Student: What kind of surface does this antibody Fv cover on its target, the acyl carrier protein of Picosynechococcus sp.?

The target sequence is: MNQEIFDKIKNIIVDQLDVDADSVSPESNFISDLDADSLDTVELVMAFEEEFDIDIPDDVAEKITTVGEAVNIIAEKTGAN

The starting binder is: VH: QVQLQESGPGLVKPSETLSLTCTVSGFDFKIRIVHWVRQAPGKGLEWLGVISILGLTAYNTPFTSRLTISVDTSKNQFSLKLSSVTAADTAVYYCARLVSRDGGHWGQGTLVTVSS VL: EIVLTQSPDFQSVTPKEKVTITCRASQSVSSNLHWYQQKPDQSPKLLIKHASKSVSGIPSRFSGSGSGTDFTLTINSLEAEDAATYYCQQSFQEPETFGQGTKLEIK

Structure prediction before any mutation:
Amino acid sequence: MNQEIFDKIKNIIVDQLDVDADSVSPESNFISDLDADSLDTVELVMAFEEEFDIDIPDDVAEKITTVGEAVNIIAEKTGAN
Amino acid sequence: QVQLQESGPGLVKPSETLSLTCTVSGFDFKIRIVHWVRQAPGKGLEWLGVISILGLTAYNTPFTSRLTISVDTSKNQFSLKLSSVTAADTAVYYCARLVSRDGGHWGQGTLVTVSS
Amino acid sequence: EIVLTQSPDFQSVTPKEKVTITCRASQSVSSNLHWYQQKPDQSPKLLIKHASKSVSGIPSRFSGSGSGTDFTLTINSLEAEDAATYYCQQSFQEPETFGQGTKLEIK
């Protein structure tokens, strides 16, 4: 897992969801662990796209459930595997 | 502690537009998503719609032609407008964050009566 | 639209009894099902989130279980103050929906 990407999206997640930084781990589920609303998930993906200058298609975004999954997709899209 | 407060006229005439404001306040508050829910007297809860502070919305299907939910982030206010009201729109209207880490946050509700 | 059907609609209960309320969804909502309590002339209060997760400040006698289409709210030892109407709500799919409610009264 790419630590630099994780640290960046963790900051976005903490700011947008108003959660403790210590509660955000790669295993954290956006909905059930971090209490994201359906609109939160859409807006988080938009924030990730903007931060990393990438495009995350809707069918890919729908499958993201954990923070670690988001990191892996961003790493793939940016070539930081 | 986050507080949500509904405000608006308690009486609206049939065929007119019902207009409500939800003001978000409290020490260190961060509400990004607000739902609107109503409850006719003696009846259950009915979900109307949801909005984010970026202005993204979703509406319950029967209301898509009459309902507008909006936000003014400079005033920490969310608004609801329901056009062409009838007696069936008489209800207590709530703004709420339905699920969050520290529980749900509901306003106290405001009764709107549609009567000629 | 996902219809949530609660059972029973009404129940008269004795303190200290175990009370079970069910919520059945017309299609799977995964675990995106939440329970609320509403006392007369008050706003609803979140009791259980995500089918079975506790909410801070809610007495431990309240618990939830289930996933998919069949969900249960349990009050393990009813207190007099638990007389209220209880609602389930799904957040799996827009439009979000509530069950029709279950009213509990004390005998």
């Amino acid at each position: 897992m790419n630590q630099e990407i994780f640290d960046k999206i963790k900051n976005i997640i903490v700011d947008q969801l108003d959660v403790d930084a210590d509660s955000v781990s790669p295993e954290s589920n956006f909905i059930s662990d971090l209490d994201a609303d359906s609109l939160d998930t859409v807006e988080l993906v938009m924030a990730f796209e903007e931060e990393f200058d990438i495009d995350i298609p809707d069918d890919v975004a729908e499958k993201i459930t954990t923070v670690g999954e988001a990191v892996n997709i961003i790493a793939e899209k940016t070539g930081a595997n | 502690q986050v507080q949500l407060q509904e405000s608006g006229p308690g009486l609206v005439k049939p065929s007119e537009t019902l207009s409500l404001t939800c003001t978000v306040s409290g020490f260190d508050f961060k509400i990004r998503i607000v739902h609107w829910v109503r409850q006719a007297p003696g009846k259950g809860l009915e979900w109307l719609g949801v909005i984010s502070i970026l202005g993204l919305t979703a509406y319950n299907t029967p209301f898509t032609s009459r309902l507008t939910i909006s936000v003014d982030t400079s005033k920490n206010q969310f608004s609801l407008k329901l056009s062409s009201v009838t007696a069936a729109d008489t209800a207590v209207y709530y703004c709420a964050r339905l699920v969050s880490r520290d529980g749900g946050h509901w306003g106290q509700g405001t009764l709107v009566t549609v009567s000629s | 639209e996902i219809v949530l059907t609660q059972s029973p609609d009404f129940q008269s209960v004795t303190p200290k009894e175990k009370v079970t309320i069910t919520c059945r969804a017309s299609q799977s909502v995964s675990s995106n099902l939440h329970w609320y309590q509403q006392k007369p002339d008050q706003s609803p209060k979140l009791l259980i989130k995500h089918a079975s997760k506790s909410v801070s400040g809610i007495p431990s006698r309240f618990s939830g279980s289930g996933s998919g289409t069949d969900f249960t709210l349990t009050i393990n030892s009813l207190e007099a103050e638990d007389a209220a109407t209880y609602y389930c709500q799904q957040s799996f799919q827009e439009p979000e929906t509530f069950g029709q409610g279950t009213k509990l009264e004390i005998k």

Tutor: It covers an acidic patch of helices and loops, including the target's Asp33, Asp35, Asp37, Asp40 and Glu43, with hydrophobic Leu39 among them. Binder residues carry HC or LC for heavy or light chain, numbered sequentially along each, and unprefixed residues are the target's. All structures and outcomes here come from computed models of the interface, not from measurement.

Student: LC His50 lies against Ile31 and Ser32, hydrogen bonding to Asp35 and the Ile31 backbone. After swapping LC histidine 50 to asparagine, how well does the antibody bind?

Tutor: Far less well, by prediction. The mutant has no reliable placement on the target. Asparagine can hydrogen bond, but may be too small to span those residues as the ring does.

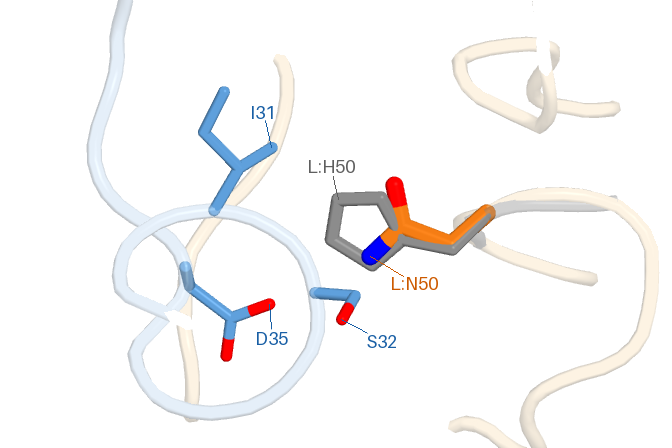
LC histidine 50 (gray) to asparagine (orange), overlaid on the earlier pose, with the target's Ile31, Ser32 and Asp35 in blue. The close-ups each come from a single predicted structure, whose polar contacts are dashed; a bond that most other predictions lack is treated as absent in the text.

Student: HC Leu54 rests against Glu43. Does HC leucine 54 to tyrosine bring stronger binding?

Tutor: No, predicted binding weakens sharply. The complex is too uncertain to show new contacts, though the larger ring may fit poorly beside Glu43.

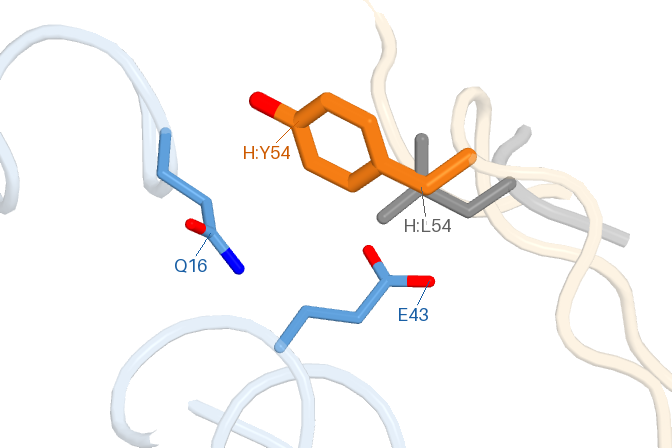
HC leucine 54 to tyrosine, with the target's Gln16 and Glu43.

Student: HC Ser52 touches Leu39 and hydrogen bonds to Glu43. Does HC serine 52 to lysine weaken or strengthen the grip?

Tutor: It greatly weakens the modelled grip, leaving no trustworthy pose. A positive charge looks attractive near glutamate, but lysine is probably too long for the space a small hydroxyl occupies.

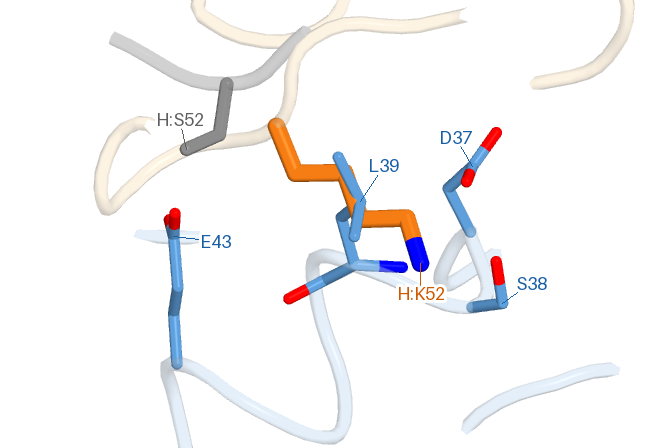
HC serine 52 to lysine, overlaid on the earlier pose near Leu39 and Glu43.

Student: HC Leu56 sits against Leu39 and Glu43. Is binding gained or reduced with HC leucine 56 to tyrosine?

Tutor: Much reduced, the prediction says, and the tyrosine's contacts are unresolved. Leucine against leucine is a natural hydrophobic match, which a broad, rigid ring may spoil.

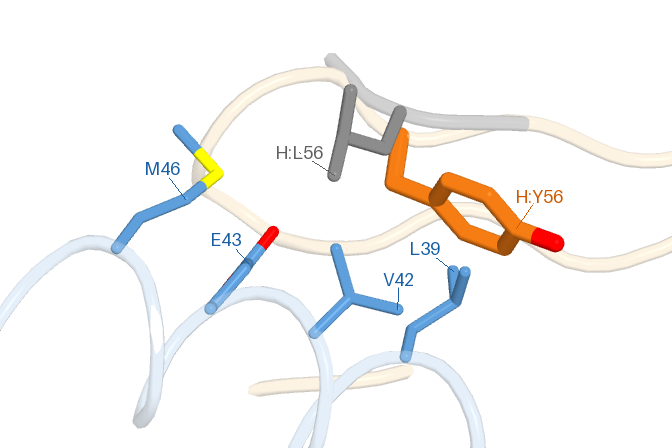
HC leucine 56 to tyrosine, set on the earlier pose beside Leu39, Val42, Glu43 and Met46.

Student: LC Lys53 meets Ser32, hydrogen bonds to its backbone and forms a salt bridge with Asp33. After LC lysine 53 to arginine, how is binding?

Tutor: It is expected to be far worse, and no dependable arrangement emerges. The charge is unchanged, so perhaps arginine's wide, flat tip cannot reproduce the geometry of lysine's compact amine.

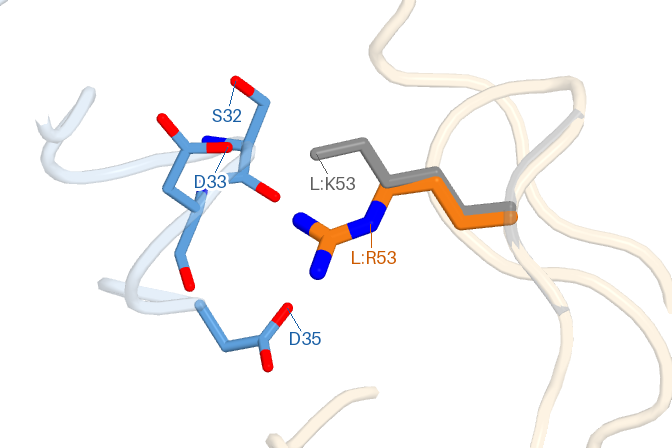
LC lysine 53 to arginine, overlaid on the earlier pose with Ser32, Asp33 and Asp35.

Student: HC Arg32 leans on Gln16 and makes a salt bridge with Glu43. Does HC arginine 32 to threonine give tighter binding?

Tutor: No, computed binding falls steeply. The mutant's placement is unclear, but short, neutral threonine cannot make that salt bridge, which plausibly explains the loss.

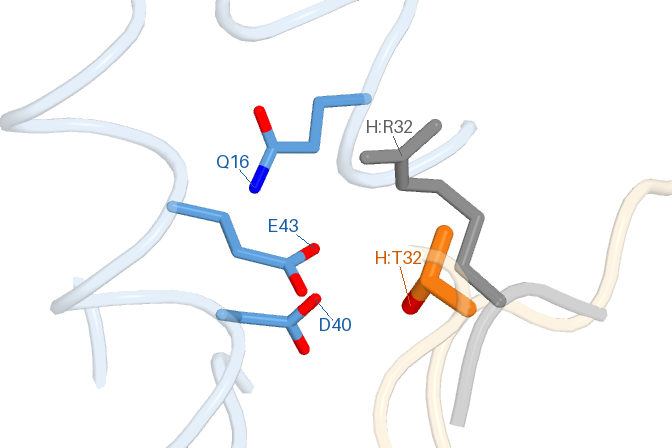
HC arginine 32 to threonine, set on the earlier pose with Gln16, Asp40 and Glu43.

Student: HC Leu98 has no consistent contact with the target. Does HC leucine 98 to arginine loosen or tighten the hold?

Tutor: It loosens the predicted hold severely, with no settled pose. Contacts don't explain this. Possibly the leucine supports the shape of its loop, CDR-H3.

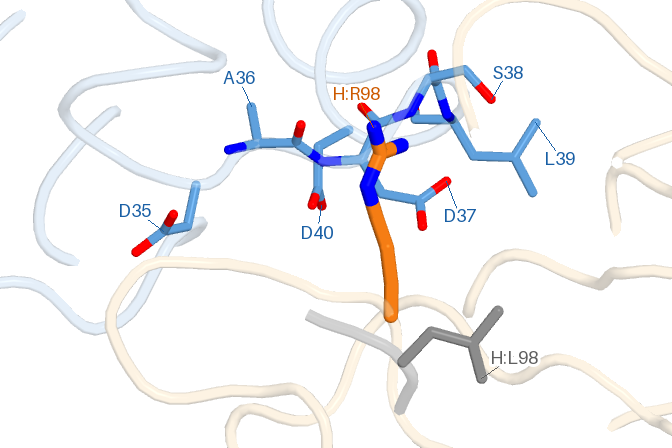
HC leucine 98 to arginine, overlaid on the earlier pose with the target from Asp35 to Asp40.

Student: HC Ser100 only grazes Asp35. Do we gain or lose binding with HC serine 100 to glycine?

Tutor: We lose a great deal in the model, which cannot place this mutant reliably. So faint a contact hardly accounts for that, but glycine may make the loop too flexible.

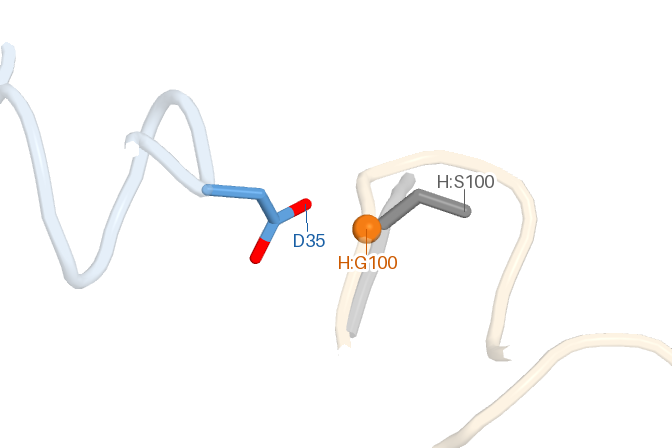
HC serine 100 to glycine, set on the earlier pose beside Asp35.

Student: HC Ala58 makes no lasting contact with the target. After HC alanine 58 to valine, how well does the antibody bind?

Tutor: Better, by prediction, so this mutant replaces the start as the working design. The valine just brushes Leu39. It may extend the hydrophobic surface around that residue, though such a light touch is a thin explanation.

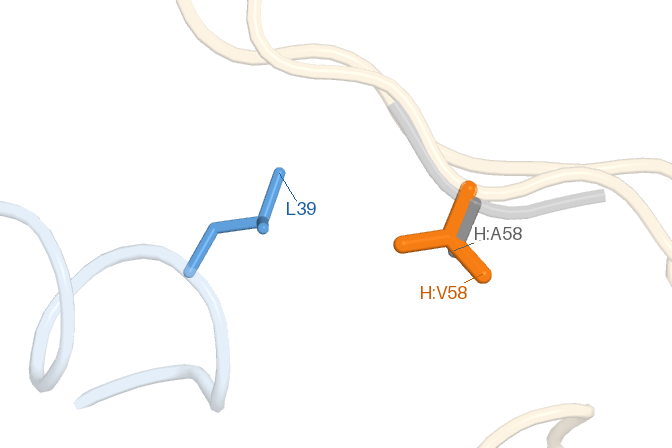
HC alanine 58 to valine, with the target's Leu39.

Student: LC Glu96 sits close to Asp37, negative beside negative. Does LC glutamate 96 to lysine bring stronger binding than the working design has?

Tutor: No, modelled binding is far weaker, and no convincing pose appears. Charge alone suggests the opposite, so the contacts leave this unexplained. Lysine might crowd the site or disturb neighboring binder residues.

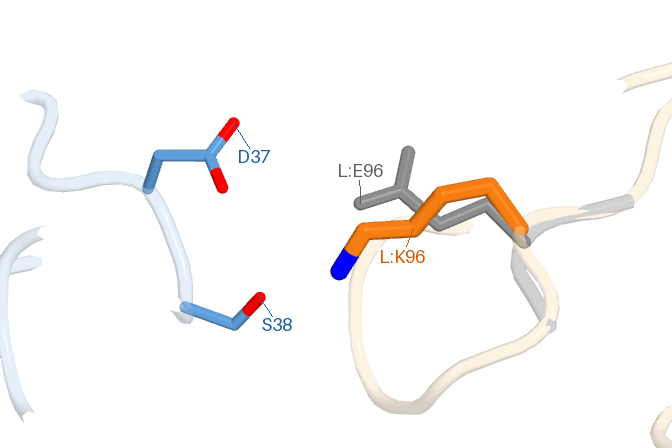
LC glutamate 96 to lysine, overlaid on the earlier pose near Asp37 and Ser38.

Student: In the working design, HC Arg101 hydrogen bonds to Asp35 through its own backbone. Does HC arginine 101 to glutamine weaken or strengthen the grip?

Tutor: It strengthens the predicted grip, and the swap joins HC Val58 in the working design. Glutamine keeps that backbone bond, rests against Val19, and hydrogen bonds to Ser23 and the Asp20 backbone. HC Val99 also comes to lie against Asp35. A neutral amide, able to both donate and accept hydrogen bonds, seems to suit this spot better than a long, charged side chain.

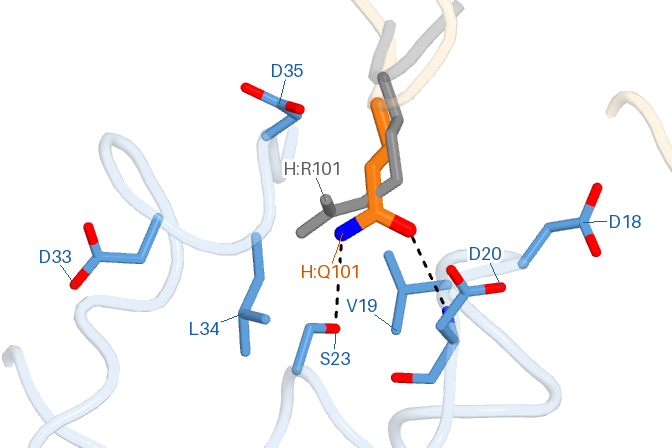
HC arginine 101 to glutamine, with the target's Val19, Asp20, Ser23 and Asp35.

Student: HC Arg97 hydrogen bonds to the Asp35 backbone and forms a salt bridge with Asp40. Is binding gained or reduced with HC arginine 97 to tyrosine?

Tutor: Heavily reduced, as computed. Tyrosine loses those interactions and only skims Asp40. The salt bridge from HC Arg32 to Glu43, absent in the current working design, reappears, but apparently cannot make up for the missing arginine.

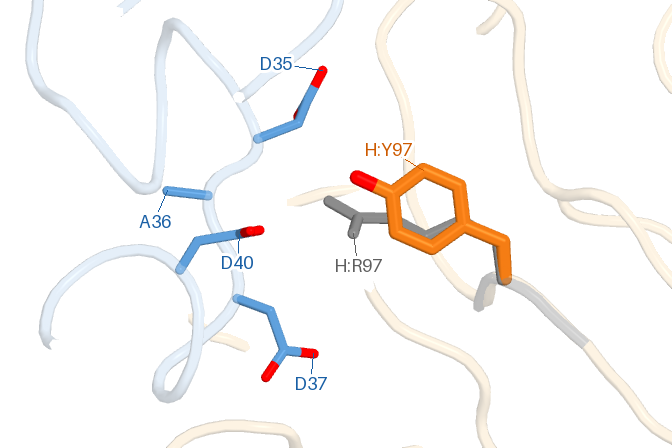
HC arginine 97 to tyrosine, with the target's Asp35, Ala36, Asp37 and Asp40.

Student: LC His50 still engages Ile31, Ser32 and Asp35. After LC histidine 50 to threonine, how well does the mutant bind?

Tutor: Much less well than the working design, by prediction, and its position is uncertain. Like asparagine, threonine probably lacks the reach to replace the ring's hydrogen bonds.

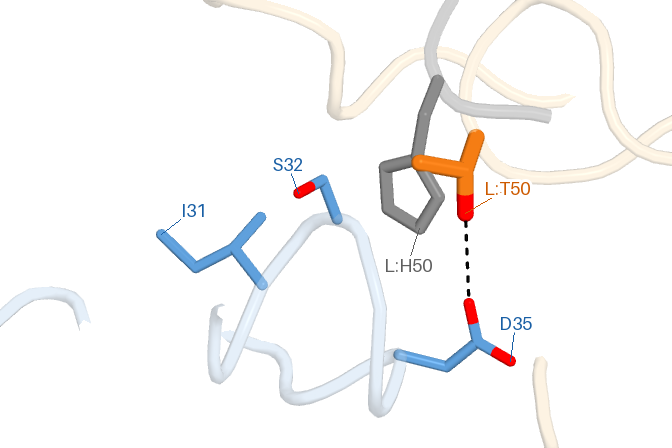
LC histidine 50 to threonine, with the target's Ile31, Ser32 and Asp35.

Student: HC Ser52 still touches Leu39 and hydrogen bonds to Glu43. Does HC serine 52 to tyrosine make binding stronger?

Tutor: No, it is expected to be far weaker, with no clear pose to inspect. Lysine and tyrosine differ chemically but both dwarf serine, which points to limited room.

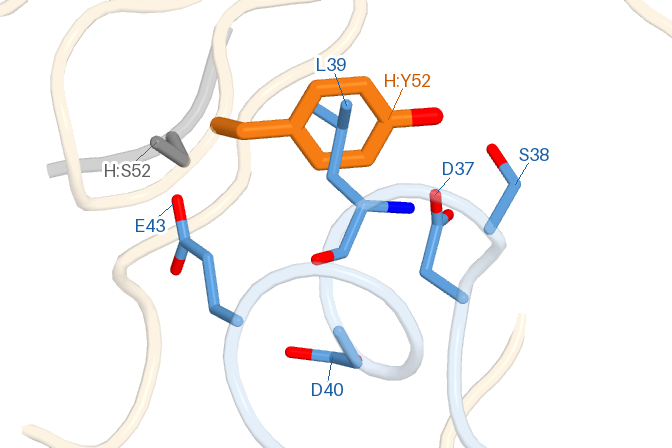
HC serine 52 to tyrosine, set on the earlier pose near Asp37, Leu39 and Glu43.

Student: HC Ile33 presses against Asp37, Leu39 and Asp40. Does HC isoleucine 33 to valine loosen or tighten the hold?

Tutor: It tightens the modelled hold, and the working design takes this swap too. Valine touches only Asp37, while neighboring HC Arg32 regains its salt bridge with Glu43. Trimming the side chain may let the loop settle more comfortably, so fewer contacts at one position need not mean a poorer interface.

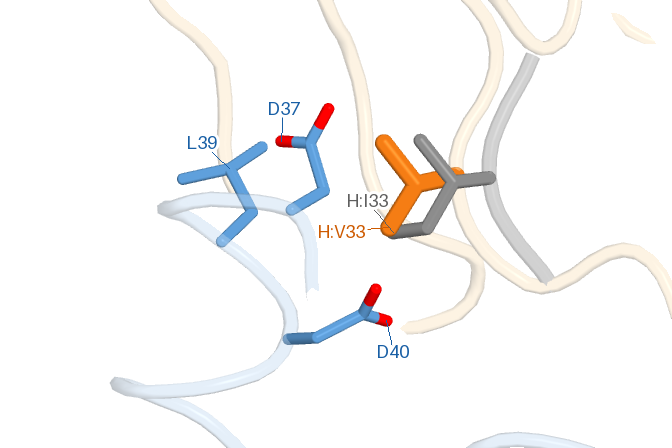
HC isoleucine 33 to valine, with the target's Asp37, Leu39 and Asp40.

Student: With HC Val33 in place, LC His50 keeps its contacts with Ile31, Ser32 and Asp35. Is binding gained or reduced with LC histidine 50 to threonine in this background?

Tutor: Predicted binding is greatly reduced. Threonine touches only Ser32, the hydrogen bonds to Asp35 and the Ile31 backbone vanish, and HC Arg32 loses its bridge to Glu43. This supports the idea that smaller side chains fall short here.

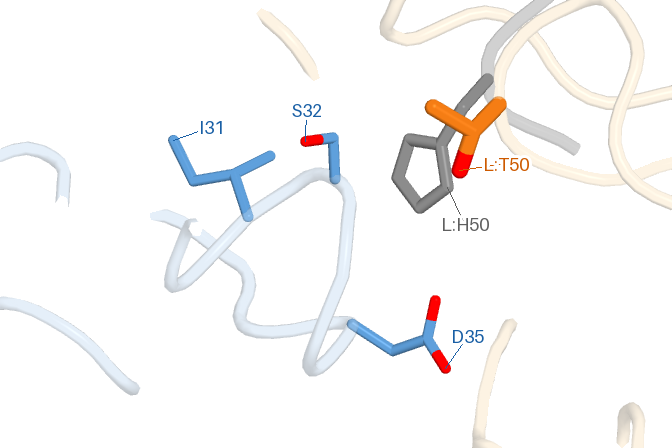
LC histidine 50 to threonine, beside Ile31, Ser32 and Asp35 of the target.

Student: Which design ranks highest overall?

Tutor: The one combining HC alanine 58 to valine, HC arginine 101 to glutamine and HC isoleucine 33 to valine. It is predicted to bind far better than the start, and its interface is modelled with confidence.

Its sequence is: VH: QVQLQESGPGLVKPSETLSLTCTVSGFDFKIRVVHWVRQAPGKGLEWLGVISILGLTVYNTPFTSRLTISVDTSKNQFSLKLSSVTAADTAVYYCARLVSQDGGHWGQGTLVTVSS VL: EIVLTQSPDFQSVTPKEKVTITCRASQSVSSNLHWYQQKPDQSPKLLIKHASKSVSGIPSRFSGSGSGTDFTLTINSLEAEDAATYYCQQSFQEPETFGQGTKLEIK

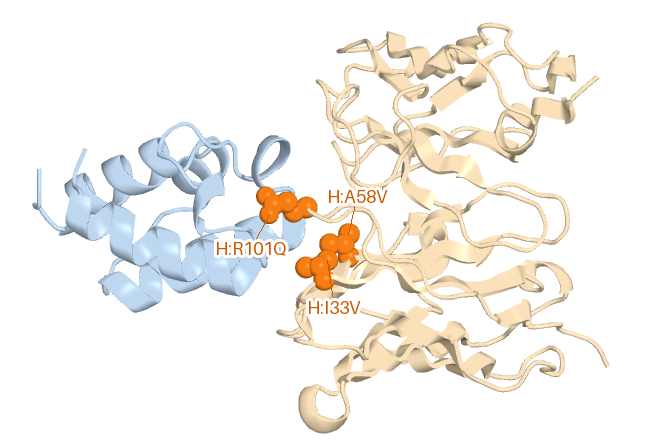
The whole final complex, with the target pale blue, the binder pale orange and the side chains that differ from the start as orange spheres.

Student: So what does this target want from a binder?

Tutor: The predictions favor precisely placed positive charges: HC Arg32 at Glu43, HC Arg97 at Asp40, LC Lys49 at Asp35 and LC Lys53 at Asp33. They also favor polar side chains of the right reach, with LC His50 spanning Ile31 and Asp35, HC His35 at Asp37, small HC Ser52 at Glu43, and neutral HC Gln101 at Asp20 and Ser23. Modest aliphatic residues complete the fit, with HC Val50, HC Leu56 and HC Val58 around Leu39, HC Leu54 against Glu43 and HC Val33 against Asp37. For LC Lys49, HC His35 and HC Val50, the evidence is modelled contacts alone.

The predictions disfavor bulk at HC 52, tyrosine at HC 54 or HC 56, smaller residues at LC 50, glycine at HC 100 and giving up either salt-bridging arginine. Even arginine for lysine at LC 53 fares badly. They also warn against adding positive charge simply because the target is acidic, since at HC 52, HC 98 and LC 96 it sharply lowers expected binding.